User: The target is UPF0102 protein GX604_01360 from an Actinomycetes bacterium, possibly just one domain of it. Where does this nanobody sit?

Target: MKVTSTSKGRLAEDVALLHVENLGWEVLATRFHTPAGEVDILAWDQGCLVVIEVKARSGVRYGEGLEAVGPRKVRRLLGAAAYWLAGLERPPVMGVRLDVIVVELDTNSPRLLRHLRDVLAA

Starting nanobody: DVQLQASGGGSVQAGGSLRLSCVASQNIDDFSSMGWYRQVPGSQRERVALIGYVRTIYAGSVEGRFTISRDNAKNSIYLQMNNLKPEDSAVYYCRALINGVYWGQGTQVTVSS

The two are predicted to dock like this:
Amino acid sequence: MKVTSTSKGRLAEDVALLHVENLGWEVLATRFHTPAGEVDILAWDQGCLVVIEVKARSGVRYGEGLEAVGPRKVRRLLGAAAYWLAGLERPPVMGVRLDVIVVELDTNSPRLLRHLRDVLAA
Amino acid sequence: DVQLQASGGGSVQAGGSLRLSCVASQNIDDFSSMGWYRQVPGSQRERVALIGYVRTIYAGSVEGRFTISRDNAKNSIYLQMNNLKPEDSAVYYCRALINGVYWGQGTQVTVSS
């Protein structure tokens, strides 16, 4: 099976999604589109709403800066999370955090490279 | 809104087989995952099997005995359940994940000793 750029995105999301499921978190939505932005995965971890950005990498590994989420993207992701929270009847939220999952792709063996938790914590 | 119709439950003696089916009301090509959960009275729903884009996961208690599969042309997923045990008796629920989580009605599976 040949892997295209669109297929690489779907493979990375698949790896990330099943990783989150295996952590025992409750997946709430995927590819959650709002006027504020789009979130790759939304999940519940012990009352915390986790916004998850999935990044796919092929080939040579780059430094930590390549896995960062810029301020504009952070605002969009948190805005989208607010849309989700506004739709809940009872949102007992222990807060919102942003995680980044990095997936290393190759033709036949996509795999989890890193799960960076709470990347906005100082 | 996604509607899911599960079927194929029934009664069978231990060691037997059943095949569950779940039909979605829309094209499943774009779903992030579909899967099967089960519940006995008084317990929480537990994950049995999930199928994503190309990968699957199974609960340890069913690995090697159950197989989840997908037929996009029929907007369906299936759960082939072999070597059934009394512990597998439960109501089985189909779940779909796309922009949110959607559940089907349950189908009862009863495995007698």

Model: It covers a helix carrying target Arg10, Asp14, Leu17, Leu18 and Glu21, and the neighbouring strand around Thr30. Numbering is sequential along each chain, not by an antibody scheme. All structures and binding changes here are computed predictions, not measurements.

User: As a first step, how does p.Leu50Arg in CDR2 affect the bound state?

Model: Its predicted stability is about unaltered, so leucine stays. Leu50 rests against target Glu21, whereas arginine forms salt bridges with Asp14 and Glu21 and touches Leu18. Binder Arg47 loses some contact with Glu21, which may offset the gain.

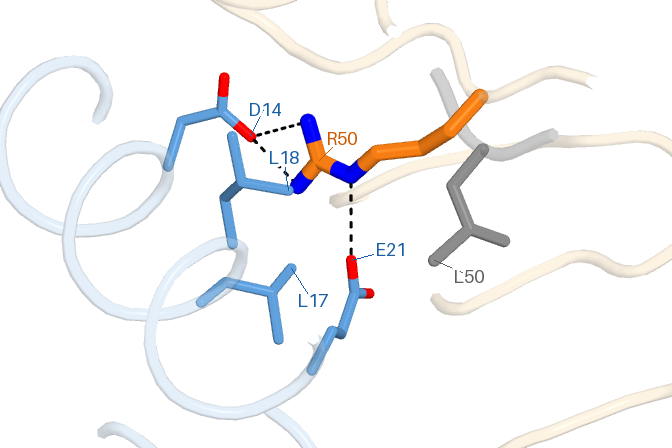
The p.Leu50Arg replacement by target Asp14, Leu18 and Glu21, with the old side chain gray, the new orange and target residues blue. Each close-up shows one of several predicted models, with close polar atoms joined by dashes; the text follows the consensus of the predictions, so the two can differ.

User: Is p.Gly52Leu, also in CDR2, worth pursuing?

Model: Yes, it is predicted to bind better and becomes the best design so far. Glycine hardly reaches target Asp14, while leucine lies against Asp14, Leu17 and Leu18, probably filling a space over the helix's hydrophobic patch.

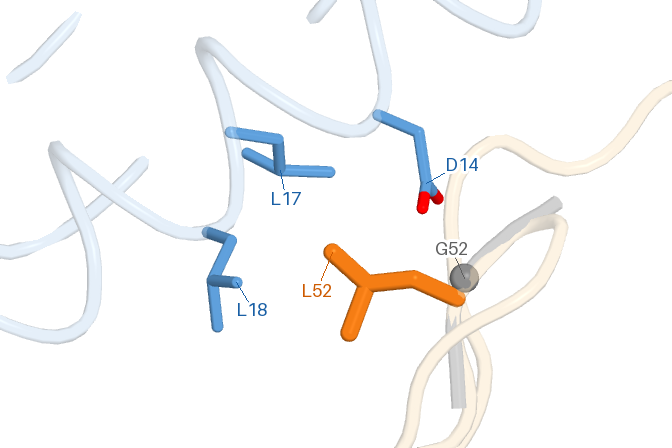
Position 52 in p.Gly52Leu, with target Asp14, Leu17 and Leu18.

User: Would p.Tyr53Arg next door mature affinity?

Model: No, predicted affinity stays flat, and tyrosine remains. Tyr53 covers target Arg10, Leu11 and Asp14. Arginine gains a salt bridge to Asp14 but gives up Leu11 and a backbone hydrogen bond, and approaches the target's positive Arg10 and Arg31. These effects plausibly cancel.

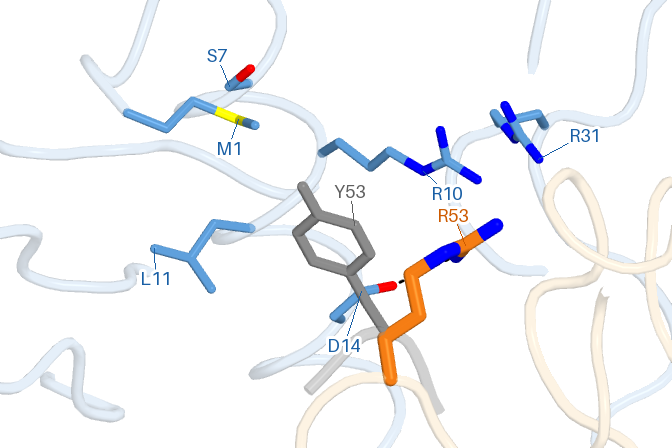
The p.Tyr53Arg replacement amid target Arg10, Leu11, Asp14 and Arg31.

User: Which way does affinity move with p.Ser32Arg in CDR1?

Model: Downward, in the prediction, so serine stays. Ser32 hydrogen-bonds to target Thr30 and Arg31. Arginine trades those bonds for salt bridges with Glu13 and Asp14, comes near the like-charged Arg10 and Arg31, and loosens CDR2's contact with Asp14. It seems a poor fit here.

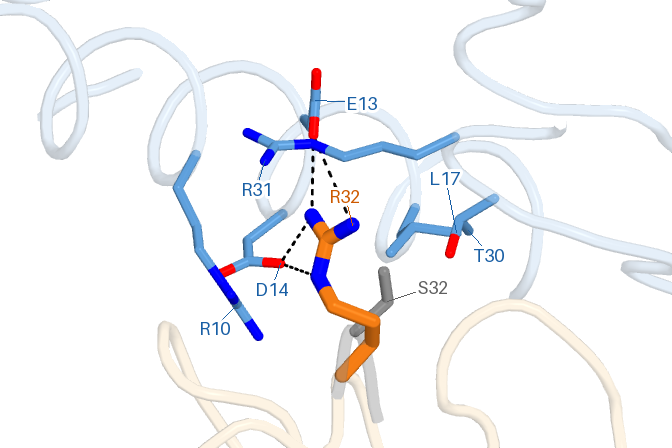
Target Arg10, Glu13, Asp14, Thr30 and Arg31 around p.Ser32Arg.

User: What does p.Arg55Asn in CDR2 do to the bound state?

Model: It is predicted to stabilise it, giving a new best design so far. Arg55 touches target Leu18 and hydrogen-bonds to the backbone of Pro110. Asparagine keeps Leu18 and instead bonds to Asp14 through both backbone and side chain. Its short amide appears well placed for that carboxylate.

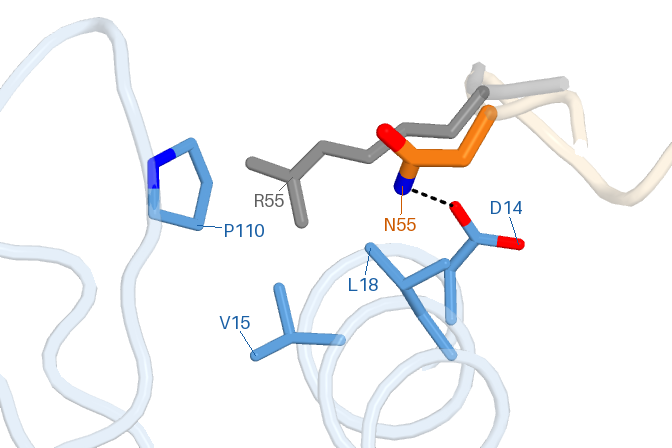
The p.Arg55Asn replacement with target Asp14, Leu18 and Pro110.

User: Does p.Phe31Gly in CDR1 merit pursuing?

Model: No, it is predicted to bind far worse, with no reliable placement on the target, and is dropped. Phe31 only grazes target Arg10 and Arg31, so contacts don't explain this. Its ring may support the loop's shape.

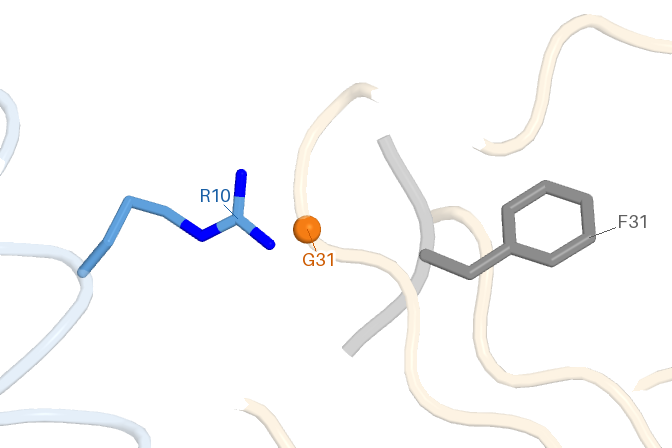
The p.Phe31Gly variant laid onto the earlier design's pose, near target Arg10.

User: Is p.Tyr53Val an affinity-maturing change?

Model: No, modelled affinity is level, so Tyr53 stays. Valine loses the ring's contacts with target Arg10 and Leu11 but keeps the backbone hydrogen bond to Asp14. Binder Asp30 and Phe31 pick up Arg10, perhaps compensating.

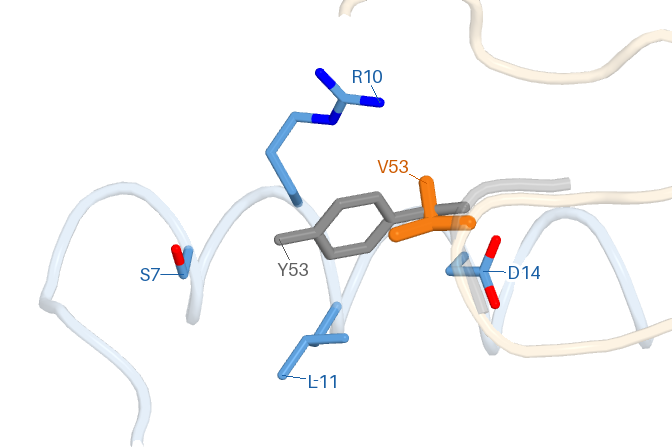
Position 53 in p.Tyr53Val, beside target Arg10, Leu11 and Asp14.

User: Where does affinity go with p.Leu97Phe in CDR3?

Model: Sharply downward, as predicted, so leucine is retained. Leu97 nestles among target Leu17, Val27, Ala29 and Thr30, between helix and strand. The variant has no convincing bound pose, suggesting that a rigid ring is too large for this hollow.

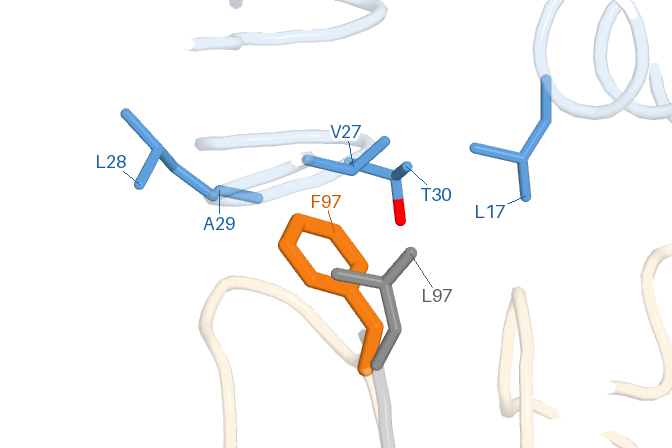
The p.Leu97Phe variant overlaid on the earlier design's pose, with target Leu17, Val27, Ala29 and Thr30.

User: How does the bound state respond to p.Arg95Thr in CDR3?

Model: It is predicted to be greatly destabilised, and arginine stays. Arg95 forms a salt bridge with target Glu21, which short, uncharged threonine cannot supply. That loss is a likely cause, though the variant's pose is too uncertain to tell.

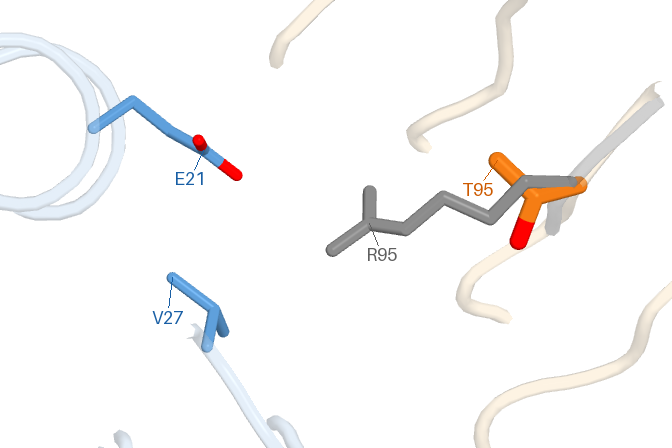
The p.Arg95Thr variant placed on the earlier design's pose, by target Glu21 and Val27.

User: Is p.Ile98Gly in CDR3 worth taking forward?

Model: Yes, predicted binding improves, making this the best design so far. Both residues hydrogen-bond to target Thr30 through their backbone, so contacts don't account for the gain. Shedding a bulky, branched side chain may let the loop settle more easily.

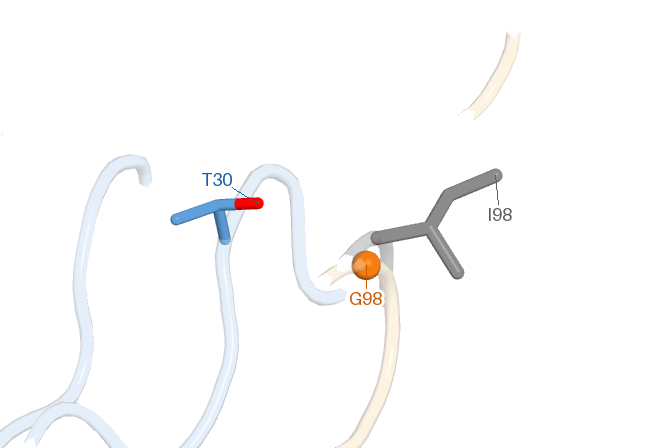
The p.Ile98Gly replacement next to target Thr30.

User: Would p.Asp30Tyr in CDR1 count as affinity maturation?

Model: No, computed affinity hardly moves, and aspartate stays. Asp30 just brushes target Arg31, and tyrosine finds no lasting contact. Binder Ser32 loses its bond to Arg31 without evident cost.

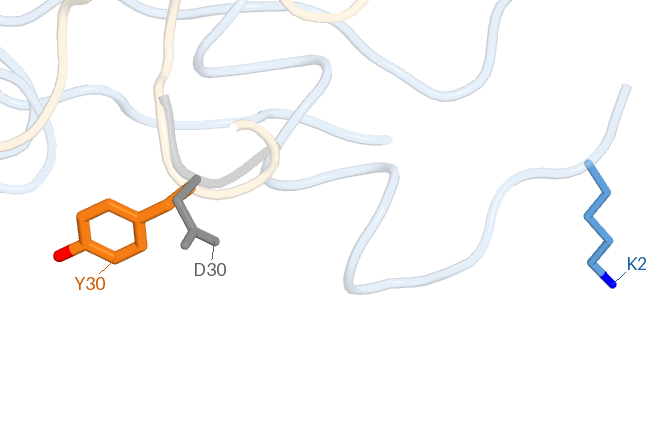
The p.Asp30Tyr replacement, shown with target Lys2.

User: Which way does p.Ser32Arg move affinity now that the binder has Asn55 and Gly98?

Model: Steeply downward in the prediction, so Ser32 remains. Arginine again swaps the hydrogen bonds to target Thr30 and Arg31 for salt bridges with Glu13 and Asp14. Binder Asn55 slips off Leu18, and binder Ile57 off Glu21. Both attempts suggest that the long side chain disturbs CDR2's seating.

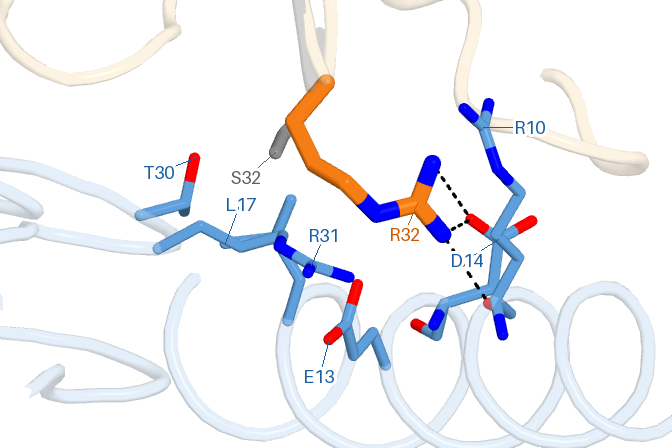
Position 32 in p.Ser32Arg, among target Arg10, Glu13, Asp14, Thr30 and Arg31.

User: What is the impact of p.Leu52His on the bound state?

Model: It is destabilised in the model, so leucine is kept. Histidine still meets target Asp14 and Leu17 but loses Leu18. A flat, polar ring probably suits this hydrophobic patch less well.

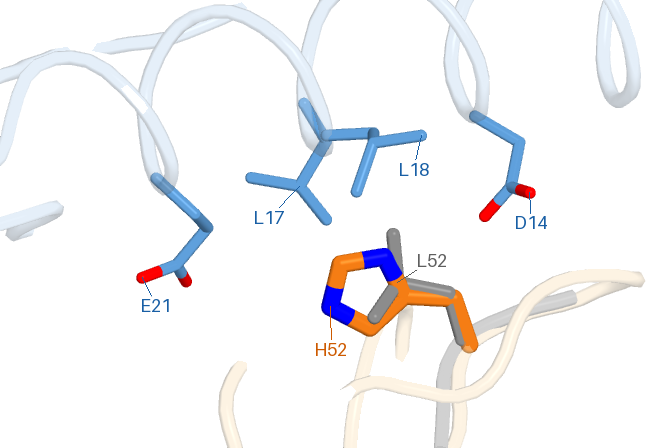
Target Asp14, Leu17, Leu18 and Glu21 around p.Leu52His.

User: Is p.Gly98Ala worth pursuing for binding?

Model: Not for binding, which is predicted to be about unchanged, so glycine stays. The backbone bonds to target Thr30 persist. Since alanine is tolerated, small size seems more relevant than glycine's special flexibility.

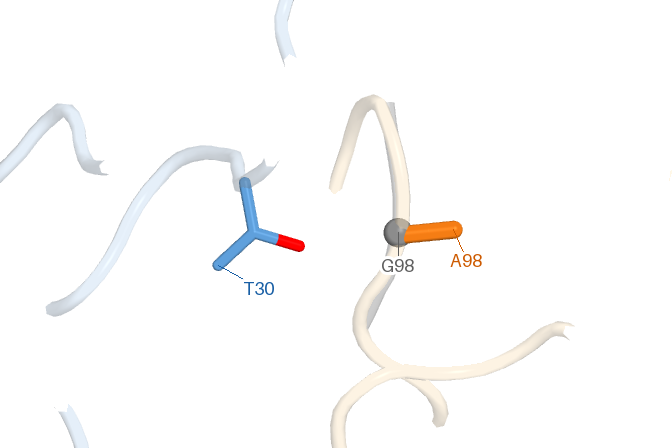
The p.Gly98Ala replacement beside target Thr30.

User: Does p.Asp29Tyr in CDR1 mature affinity?

Model: No, expected affinity stays flat, and Asp29 remains. Aspartate makes only glancing contact with target Arg10. Tyrosine bonds to it through the backbone, but the ring gains no contact, and binder Arg47 no longer rests against Glu21.

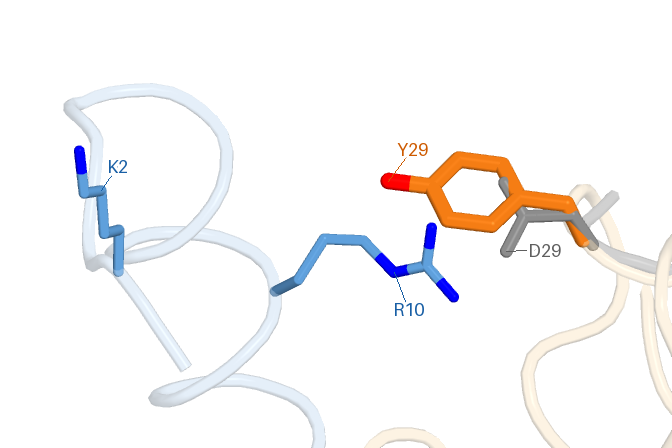
The p.Asp29Tyr replacement with target Lys2 and Arg10.

User: In which direction does p.Leu52Val take affinity?

Model: Downward, by prediction, so Leu52 stays. Valine keeps target Leu17 and Leu18 but falls short of Asp14, and binder Tyr53 loses its Arg10 contact and its bond to Asp14. Hydrophobicity alone seems insufficient without leucine's reach.

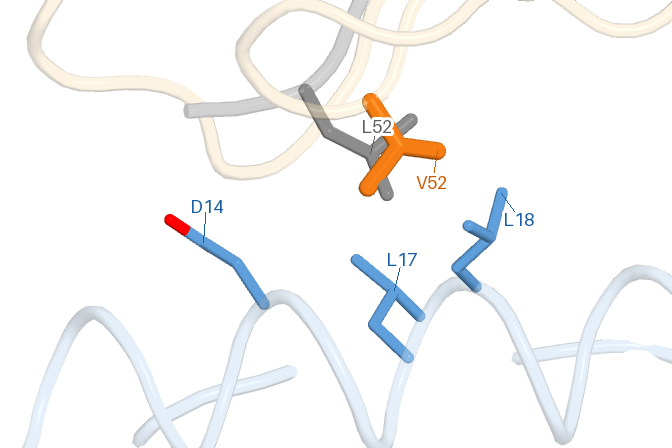
Position 52 in p.Leu52Val, facing target Asp14, Leu17 and Leu18.

User: How would you characterise the bound state with p.Tyr53Phe?

Model: Essentially unaltered in the prediction, so tyrosine is retained. Phenylalanine preserves the contacts with target Arg10, Leu11 and Asp14, including the backbone hydrogen bond, so the hydroxyl looks dispensable.

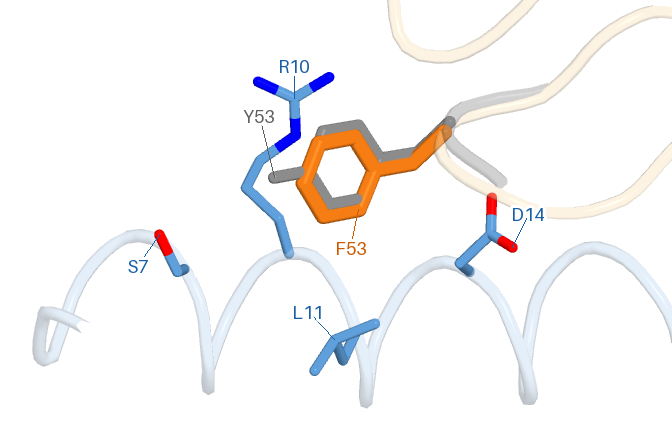
The p.Tyr53Phe replacement alongside target Arg10, Leu11 and Asp14.

User: Which design is best overall?

Model: The one combining p.Gly52Leu, p.Arg55Asn and p.Ile98Gly. It is predicted to bind far better than the start, with a confidently modelled interface.

Final nanobody: DVQLQASGGGSVQAGGSLRLSCVASQNIDDFSSMGWYRQVPGSQRERVALILYVNTIYAGSVEGRFTISRDNAKNSIYLQMNNLKPEDSAVYYCRALGNGVYWGQGTQVTVSS

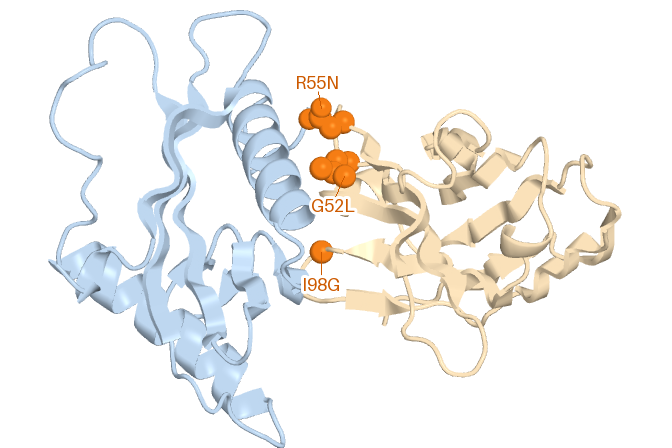
The whole final complex, with the target pale blue, the binder pale orange and side chains that differ from the start as orange spheres.

User: What does this target want from a binder?

Model: Along the helix, the predictions favour leucine at binder position 52 over target Leu17 and Leu18, asparagine at 55 bonding to Asp14, and arginine at 95 pairing with Glu21. Toward the strand, they favour leucine at 97 in the hollow by Val27, glycine or alanine at 98 with its backbone bonded to Thr30, and small, polar serine at 32. Binder Phe31 is best kept despite its scant contact, while positions 29, 30, 50 and 53 tolerate the replacements tried.

The predictions argue against arginine at 32, glycine at 31, threonine at 95, phenylalanine at 97, and histidine or valine at 52. Reaching for the target's acidic residues with extra arginines brings no predicted gain, so close fit appears to count for more than added charge.